# Redesigning a minibinder against FlgN

The target is the FlgN protein from Planctomycetota.

Target sequence: MTATLNRVAPQGSAAELVMLLEQQRATYRRLRQLAERQRVLVVQDDMQPLLALLGERQALVDALMRVHGQLAPYRANWPATMQGLDEPTRKRVTEMLEEANEALGGILQGDTRDSATLTTRRQETSERITTLGQIARATAAYAAAPAGSAAPGRFGTDASA

Starting minibinder: NEELLEAFRELLRQAEETDDPDTRRVLFQQMIFIVPQASIYGDPEDTEELAEALERFKRRYRR

Co-folded model of the target and the binder:
């Protein structure tokens, strides 16, 4: 463990920037691994392991937040930061930033897909419950708000189009 | 970055529409993921706006 490294380069050195970007990359890689597991669990509608995965994801988000905080001074003076790097380091930094942006986009796309799957699946279940609720309301007086679903539910059929 | 704000708002809308608390918790975590991205890619005002929206939503669905 390089326990003394944080004392070696305190003045915003290129080494610190590269180390922070490497930590960011490692964190995004782990988030992408969790995103694949999240996708599988969402498809399987397996909520217990999915809820457990949220804890692991939270820890990685906290780590990313810390790294982003440490990167903020470099980004605030970005032209000066880049000007202080030699060409090989500047290329390396640029590549790591491009990789981070791509990873962010991929994770957001995965989350958008997973959220749509979860909400669609819950909407289908709600439509089945609403249909049953409409039948129950017809047999029992309901004075509450109406059910909001528009389409009737389906039983036992995989909803994949 | 407006893509982050749009993603957050869509997740928030979905979280308000669902009545399933487990689905809502997943959507919360996805919204939480966006906050550190906004802190580095967006303005400080955007980051505060997202954090406040998240806290308001958390208080409403505290259980």
């Amino acid at each position: 463990m390089t326990a003394t490294l944080n004392r070696v380069a305190p003045q915003g050195s290129a080494a610190e920037l590269v180390m922070l970007l490497e930590q960011q990359r490692a964190t995004y890689r782990r988030l992408r691994q969790l995103a694949e597991r999240q996708r599988v669990l969402v498809v399987q509608d397996d909520m217990q392991p999915l809820l457990a995965l949220l804890g692991e994801r939270q820890a990685l988000v906290d780590a990313l937040m810390r790294v982003h905080g440490q990167l903020a001074p470099y980004r605030a003076n970005w032209p000066a930061t880049m000007q202080g790097l030699d060409e090989p380091t500047r290329k390396r930094v640029t590549e790591m930033l491009e990789e981070a942006n791509e990873a962010l986009g991929g994770i957001l796309q995965g989350d958008t897909r997973d959220s749509a799957t979860l909400t669609t699946r819950r909407q289908e279940t709600s439509e089945r419950i609403t249909t049953l609720g409409q039948i129950a309301r017809a047999t029992a007086a309901y004075a509450a708000a109406p059910a909001g679903s528009a389409a009737p539910g389906r039983f036992g059929t995989d909803a994949s189009a | 970055n407006e893509e982050l704000l749009e993603a957050f708002r869509e997740l928030l809308r979905q979280a308000e529409e669902t009545d399933d608390p487990d689905t809502r918790r997943v959507l919360f975590q996805q919204m939480i993921f966006i906050v550190p991205q906004a802190s580095i890619y967006g303005d400080p005002e955007d980051t505060e706006e997202l954090a406040e929206a998240l806290e308001r939503f958390k208080r409403r669905y505290r259980r």

All the structures and binding effects described here are computed predictions, and none has been measured in a laboratory.

## Round 1: D22Y, V26L and S39T

With D22Y, V26L and S39T together in the binder's second helix, the design ranks far lower than the start. Originally, binder D22 rests against target L51, V26 sits among target L50, L54 and L118, and S39 just grazes target H68. The variant cannot be placed reliably on FlgN, so there are no new contacts to read, and no one replacement can be blamed. The starting design remains the running best.

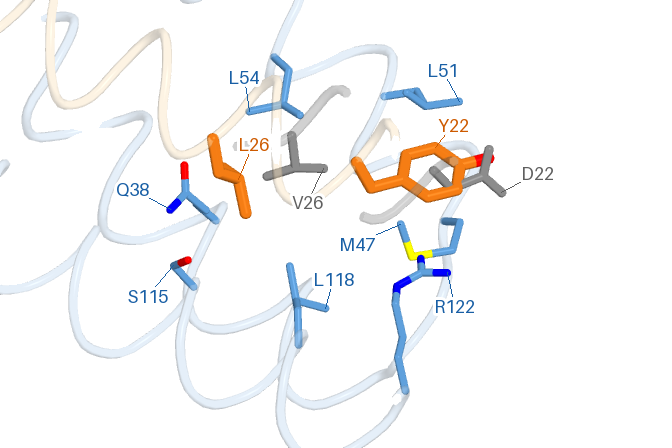
V26L and D22Y near target M47, L51, L54 and L118, with old side chains in gray, new ones in orange and target residues in blue. Each close-up shows one of several predicted models, with close polar atoms joined by dashes; the text goes by what most predictions agree on, which may be fewer bonds.

## Round 2: I40F

The replacement I40F, toward the end of the same helix, makes computed binding go up. The isoleucine lies against target H68 and R75, with a backbone hydrogen bond to R75. The phenylalanine reaches into a pocket lined by target L21, L71, R75, W78 and L97, whose largely nonpolar walls probably suit an aromatic ring.

The whole binder shifts as well. Its Q29 and I32 now meet target V61, and I32 also meets target M65. In exchange, binder Q14 loses its hydrogen bond to target S115, while D22 and V26 leave target L51 and L50, respectively. I40F is carried forward.

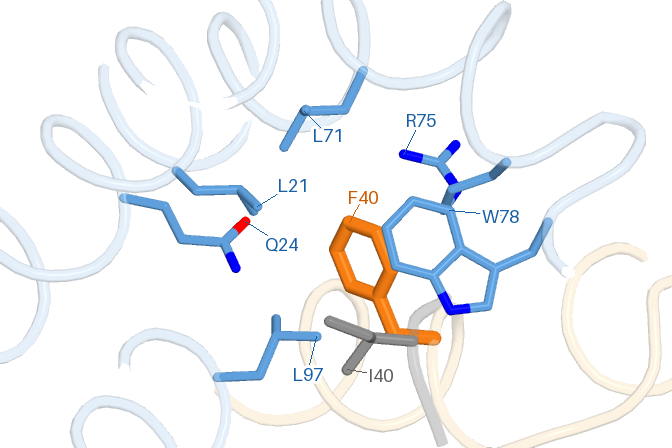
I40F among target L21, L71, R75, W78 and L97, with the old binder superposed on the new pose.

## Round 3: P36M

P36M leaves the design far less likely to bind, by the model. In the running best, binder P36 nestles against target Y28, L64 and H68, about a helical turn from F40. With methionine there, no dependable binding arrangement emerges. The compact proline ring may allow a close approach that a long side chain disrupts. Proline stays.

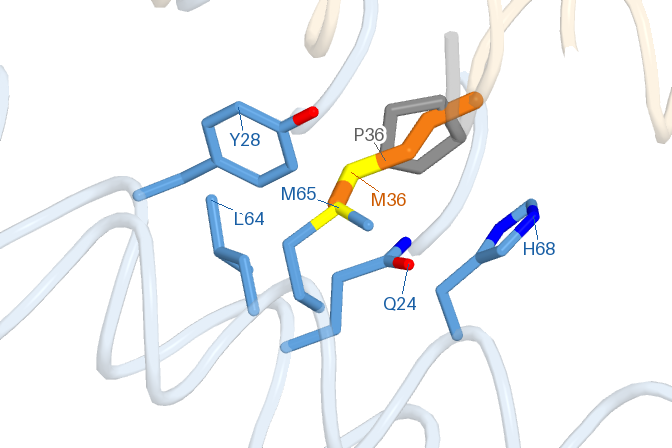
P36M beside target Y28, L64, M65 and H68.

## Round 4: R25L

After R25L, predicted affinity is about the same. Binder R25 only brushes target Q58, whereas the leucine finds a nonpolar partner in target L51. The binder shifts again, recovering its earlier contacts with target S115, L51 and L50 and giving up those that Q29 and I32 gained in round 2. These exchanges appear to balance, which hints that the benefit of F40 comes mainly from its own pocket. R25L is not kept.

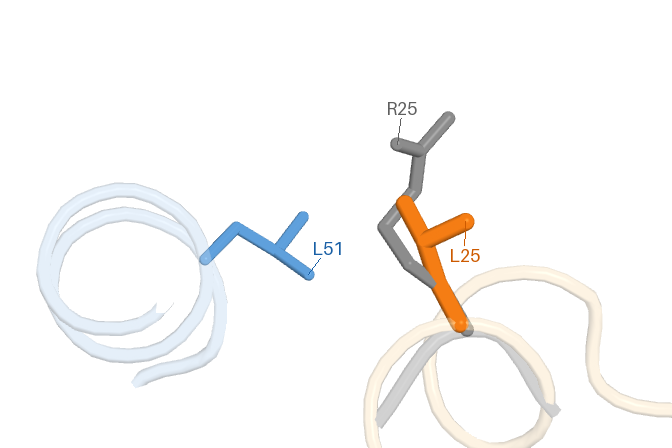
R25L next to target L51, with the old binder overlaid on the new pose.

## Round 5: D22V

D22V ranks higher than the running best. Since the arrival of F40, binder D22 has had no stable partner, and valine now makes contact with target M47. Trading a carboxylate for a small nonpolar group plausibly suits that methionine. Nearby, binder R25 and V26 settle against target L54, and R25 hydrogen-bonds to its backbone, although binder P36 loses touch with target Y28. D22V joins I40F in the running best.

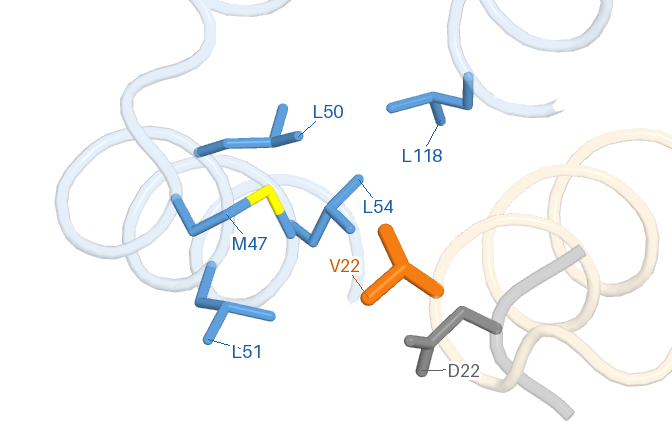
D22V with target M47, L50, L51, L54 and L118.

## Round 6: F40W

Computed binding goes down with F40W. Tryptophan touches the same target residues as phenylalanine, namely L21, L71, R75, W78 and L97, so the contacts alone do not explain the drop. Since isoleucine also ranks below phenylalanine, the pocket may prefer a particular size and shape, with the larger indole adding bulk but no new partners. F40 is retained.

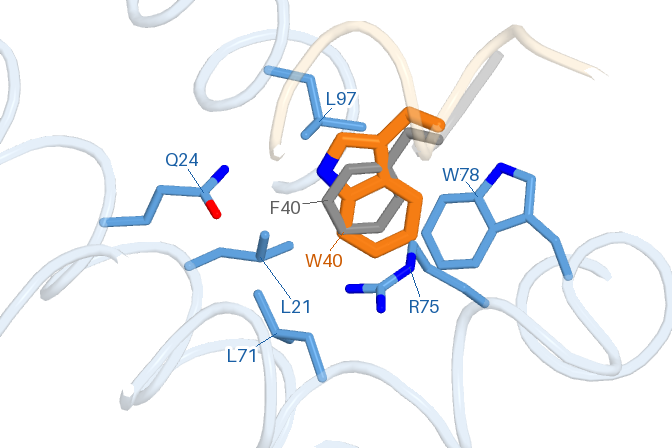
F40W surrounded by target L21, L71, R75, W78 and L97.

## Round 7: V26A, F33Y and Y41V

When V26A, F33Y and Y41V are combined, predicted affinity is much lower. Alanine at binder position 26 gives up the valine's contacts with target L54 and D111, making only a backbone hydrogen bond to target R57. Binder Y33 keeps the phenylalanine's place against target L31, V61 and I107 and hydrogen-bonds to R57. Binder V41 loses the tyrosine's faint contact with target L97 and N101.

Hydrogen bonds also disappear between binder Q30 and the backbone of target L108, and between binder Q37 and target N101. Lost packing at 26 or a hydroxyl in greasy surroundings at 33 could be costly, but the effects cannot be separated. All three replacements are dropped.

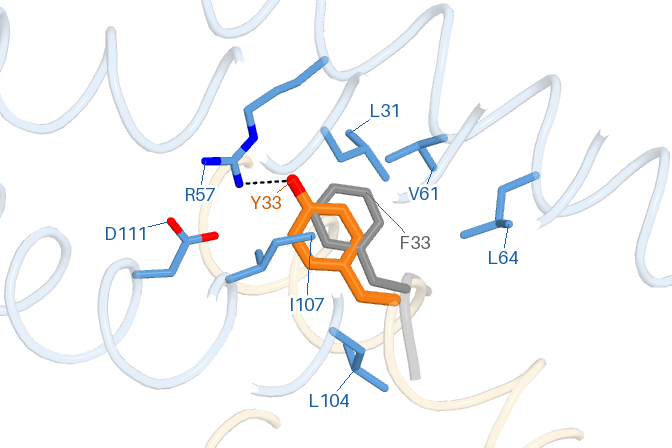
F33Y amid target L31, R57, V61 and I107.

## Round 8: L27F, Q37P and S39E

The design carrying L27F, Q37P and S39E ranks far lower. Binder Q37 is richly connected in the running best, hydrogen-bonding to target Q24, N101 and the backbone of L97 while lying against Y28, A100 and L104. Proline keeps only the L104 contact, and placing it directly after binder P36 may also distort the helix.

Binder E39 merely skims target M65 and R75, where serine rested against R75. F27 gains contact with target S115 and L118, and the binder shifts, pulling its R25 off target L54. Loss of the glutamine network is the likeliest cause, though it is not tested alone. The running best is unchanged.

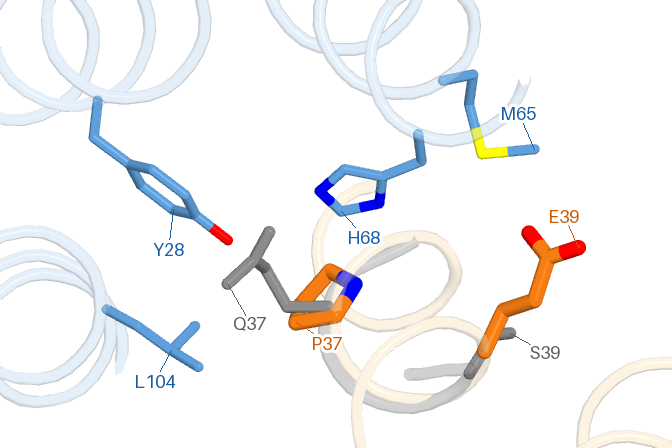
Q37P and S39E near target Y28, M65, H68 and L104, with the old binder aligned to the new pose.

## Round 9: P36M

P36M, now on the design containing V22, sends computed binding sharply down. Methionine touches target L64 and H68 just as proline does, but the binder changes elsewhere. Its V22 leaves target M47, and its F33 gains target L104 while losing both the contact with R57 and the backbone hydrogen bond to Y28. The longer side chain seems to be accommodated at the expense of other positions, and it is not adopted.

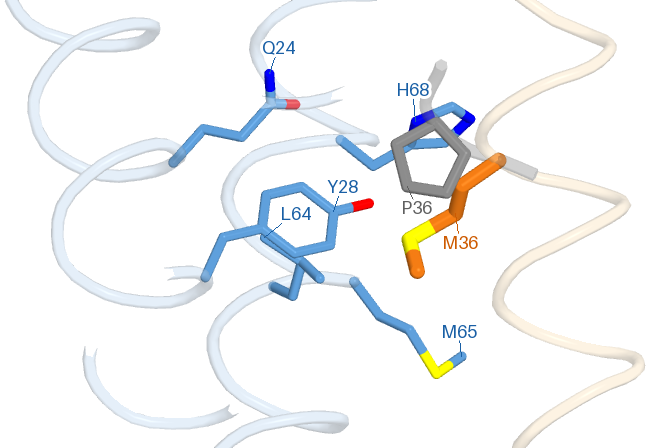
P36M with target Q24, Y28, L64, M65 and H68 around it.

## Round 10: V26I, Q30A and D43P

Together, V26I, Q30A and D43P make the design more likely to bind, by the model. Binder I26 keeps the valine's contacts with target L54 and D111 and adds a backbone hydrogen bond to R57. Binder A30 still touches target D111 but gives up the glutamine's packing and hydrogen bond at L108. Position 43, in a binder loop, has no lasting contact with FlgN before or after.

Elsewhere, binder T23 meets target S115, and binder S39 hydrogen-bonds to target R75. A larger residue at 26 with a smaller one a turn away may seat the helix better, and proline may stiffen the loop, but the credit belongs to the set. All three enter the running best.

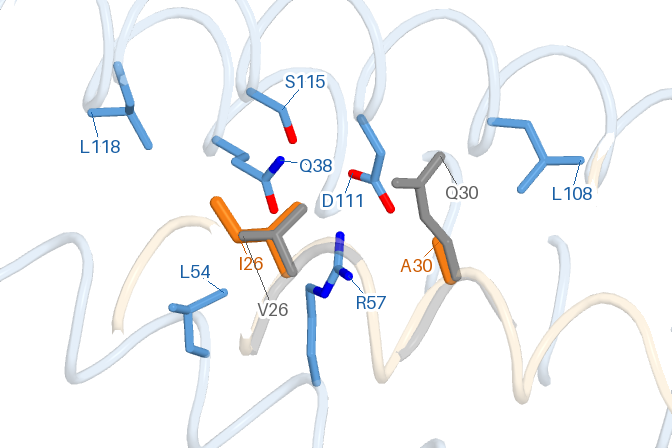
V26I and Q30A facing target L54, R57, L108 and D111.

## Round 11: P36M

On this updated design, P36M gives a much lower predicted affinity. Locally the methionine looks attractive, adding target M65 and a backbone hydrogen bond to H68 to the proline's contacts with L64 and H68. Binder V22 and F33 also pick up nonpolar neighbors. Yet the hydrogen bonds from binder R25, F33 and Q37 to target L54, Y28 and L97, respectively, are lost. The extra packing apparently cannot pay for a disturbance running along the helix, so P36 remains.

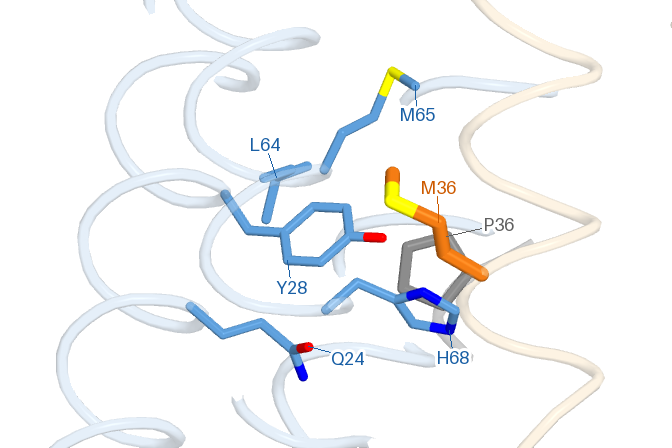
P36M opposite target Y28, L64, M65 and H68.

## Round 12: P36L

P36L ranks far below the running best. Like methionine, leucine keeps target L64 and H68, reaches M65 and forms a backbone hydrogen bond to H68. Despite some gains elsewhere, binder R25 again loses its bond to the backbone of target L54, and binder F33 loses its bond to target Y28 and its contact with R57. A branched and an unbranched side chain behave alike, suggesting a need for proline's compactness or its backbone geometry. The leucine is discarded.

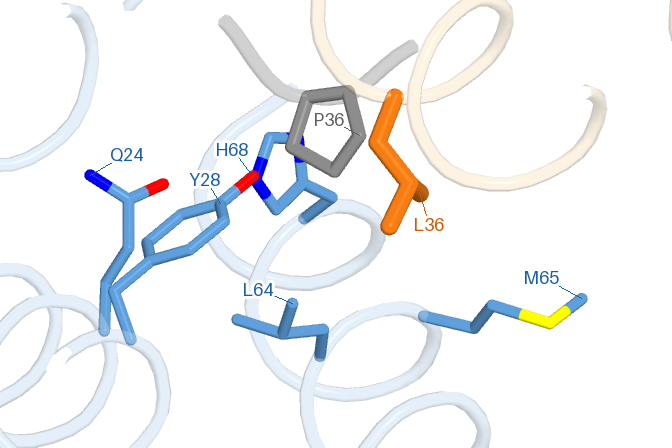
P36L alongside target Y28, L64, M65 and H68.

## Round 13: T23V

Computed binding is essentially unchanged by T23V. Swapping the threonine hydroxyl for a methyl group preserves the contact with target S115 and adds one with L118. Meanwhile, the salt bridge between binder D20 and target R122 disappears. A nonpolar gain may be offsetting an electrostatic loss, and the running best keeps T23.

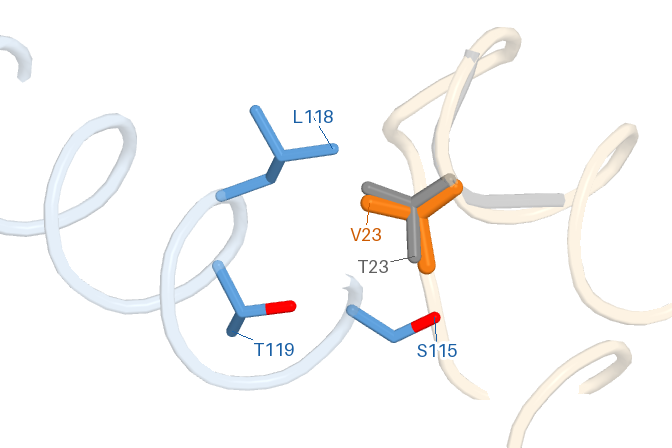
T23V near target S115, L118 and T119.

## Round 14: E10R

With E10R, the design ranks about level with the running best. Position 10 lies on the binder's first helix, and neither glutamate nor arginine makes a persistent contact with FlgN. That probably explains why even a charge reversal matters so little. The replacement is not carried forward.

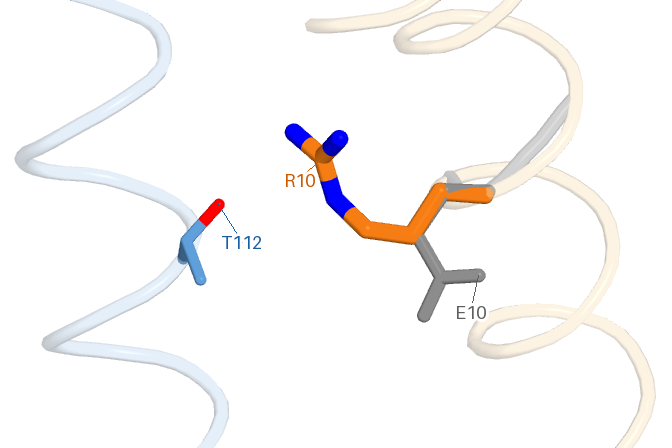
E10R shown with target T112.

## Round 15: T23V, I32V and P36M

Predicted affinity is lower for the combination of T23V, I32V and P36M. Binder V23 again adds target L118, and V32 keeps the isoleucine's contacts with target V61 and M65. Binder M36 holds on to target H68 but trades L64 for M65. The salt bridge from binder D20 to target R122 is lost, as are the contacts of binder A30 with target D111 and binder F33 with target R57.

Given its earlier results, M36 is the probable culprit. The drop is smaller than with P36M alone, so the accompanying valines may soften it, but none of the three is kept.

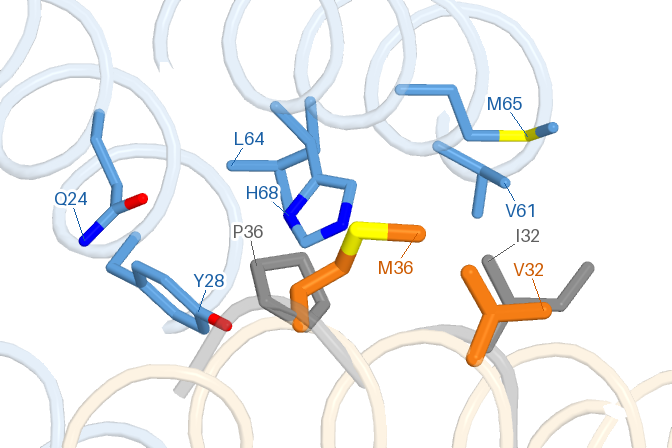
P36M and I32V against target V61, L64, M65 and H68.

## Round 16: F33L

F33L leaves the design about as likely to bind, by the model. Binder F33 sits among target L31, R57, V61 and I107, with a backbone hydrogen bond to Y28. Leucine retains that bond and the L31 and V61 contacts, loses R57 and I107, and leans on Y28, while binder P36 gains target M65. This site appears to accept a sizeable nonpolar side chain with or without a ring. With no clear gain, F33 stays.

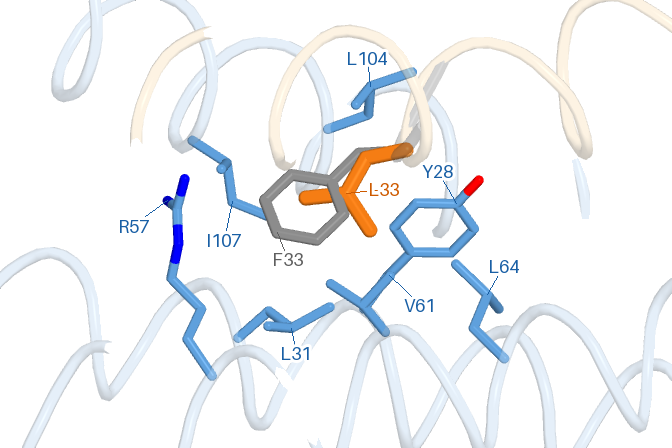
F33L among target Y28, L31, R57, V61 and I107.

## Round 17: M31L, I32V and F33L

Combining M31L, I32V and F33L makes no appreciable difference to computed binding. Binder position 31 has no regular partner on FlgN as either methionine or leucine. Binder V32 still reaches target V61 and M65, and L33 repeats its contacts with target Y28, L31 and V61. These conservative replacements seem to preserve the binder's nonpolar face without improving it, and the running best stands.

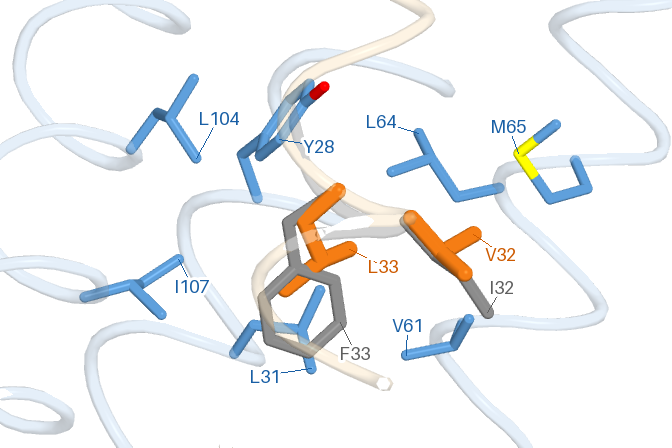
F33L and I32V with target Y28, L31, V61 and M65.

## Round 18: I32V

On its own, I32V ranks about the same as the running best. Both side chains lie against target V61 and M65, so the extra carbon of isoleucine appears to contribute little. This agrees with the preceding round, and I32 is left in place.

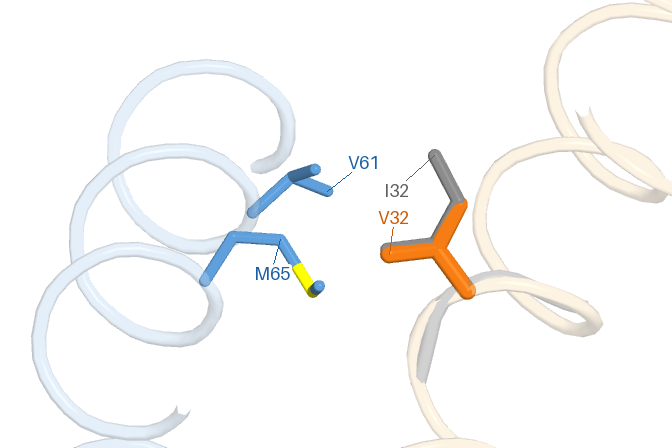
I32V beside target V61 and M65.

## Round 19: T23V, R25E and R63Q

Predicted affinity holds roughly steady with T23V, R25E and R63Q. Binder V23 adds target L118 to its S115 contact. Binder E25 gives up the arginine's packing and hydrogen bond at target L54 and only grazes Q58. At the binder's C terminus, Q63 loses a marginal contact with that same Q58. The R25 interaction therefore looks dispensable, unless the other replacements compensate for it. None is adopted.

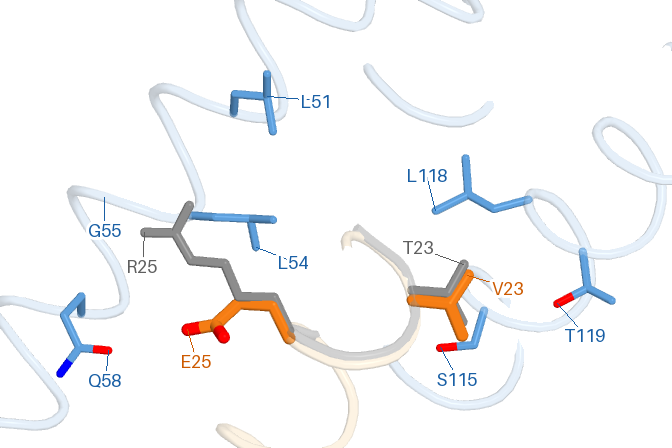
T23V and R25E near target L54, Q58, S115 and L118.

## The final design

The best design overall is the one from round 10, which carries D22V, V26I, Q30A, I40F and D43P. It ranks far higher than the start, and its interface is predicted with confidence.

Final sequence: NEELLEAFRELLRQAEETDDPVTRRILFQAMIFIVPQASFYGPPEDTEELAEALERFKRRYRR

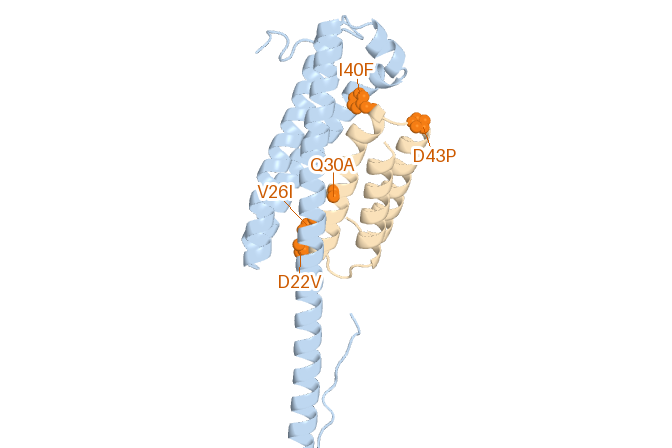
The final complex, with FlgN in pale blue, the binder in pale orange and the side chains that differ from the start as orange spheres.

## What FlgN wants from a binder

The predictions favor an interface carried by the binder's second helix, with nonpolar side chains matched in size to their sites. The clearest preferences are phenylalanine at binder position 40, in the pocket of target L21, L71, R75, W78 and L97, and valine over aspartate at 22, against target M47. Between them, proline is strongly favored at 36, next to target L64 and H68. Binder position 33 accepts phenylalanine or leucine against target L31 and V61, and position 32 accepts isoleucine or valine against target V61 and M65. Binder I26, A30 and P43 are favored as a group.

Polar contacts complete the modelled interface. Binder Q37 hydrogen-bonds to target Q24, N101 and the L97 backbone, Q29 to target R57, Q58 and the L54 backbone, and S39 to target R75. Binder D19 and D20 form salt bridges with target R122. These look worth preserving, although none of these binder residues is replaced in isolation.

The predictions argue against methionine or leucine at binder position 36 and tryptophan at 40. They also disfavor the combinations containing Y22 with L26, A26 with Y33, or P37 with E39, where individual blame is uncertain. The single replacements tried at binder positions 10, 23 and 25 make little difference. Across the run, an added contact seems to raise predicted affinity only when it outweighs what it disturbs along the rest of the helix.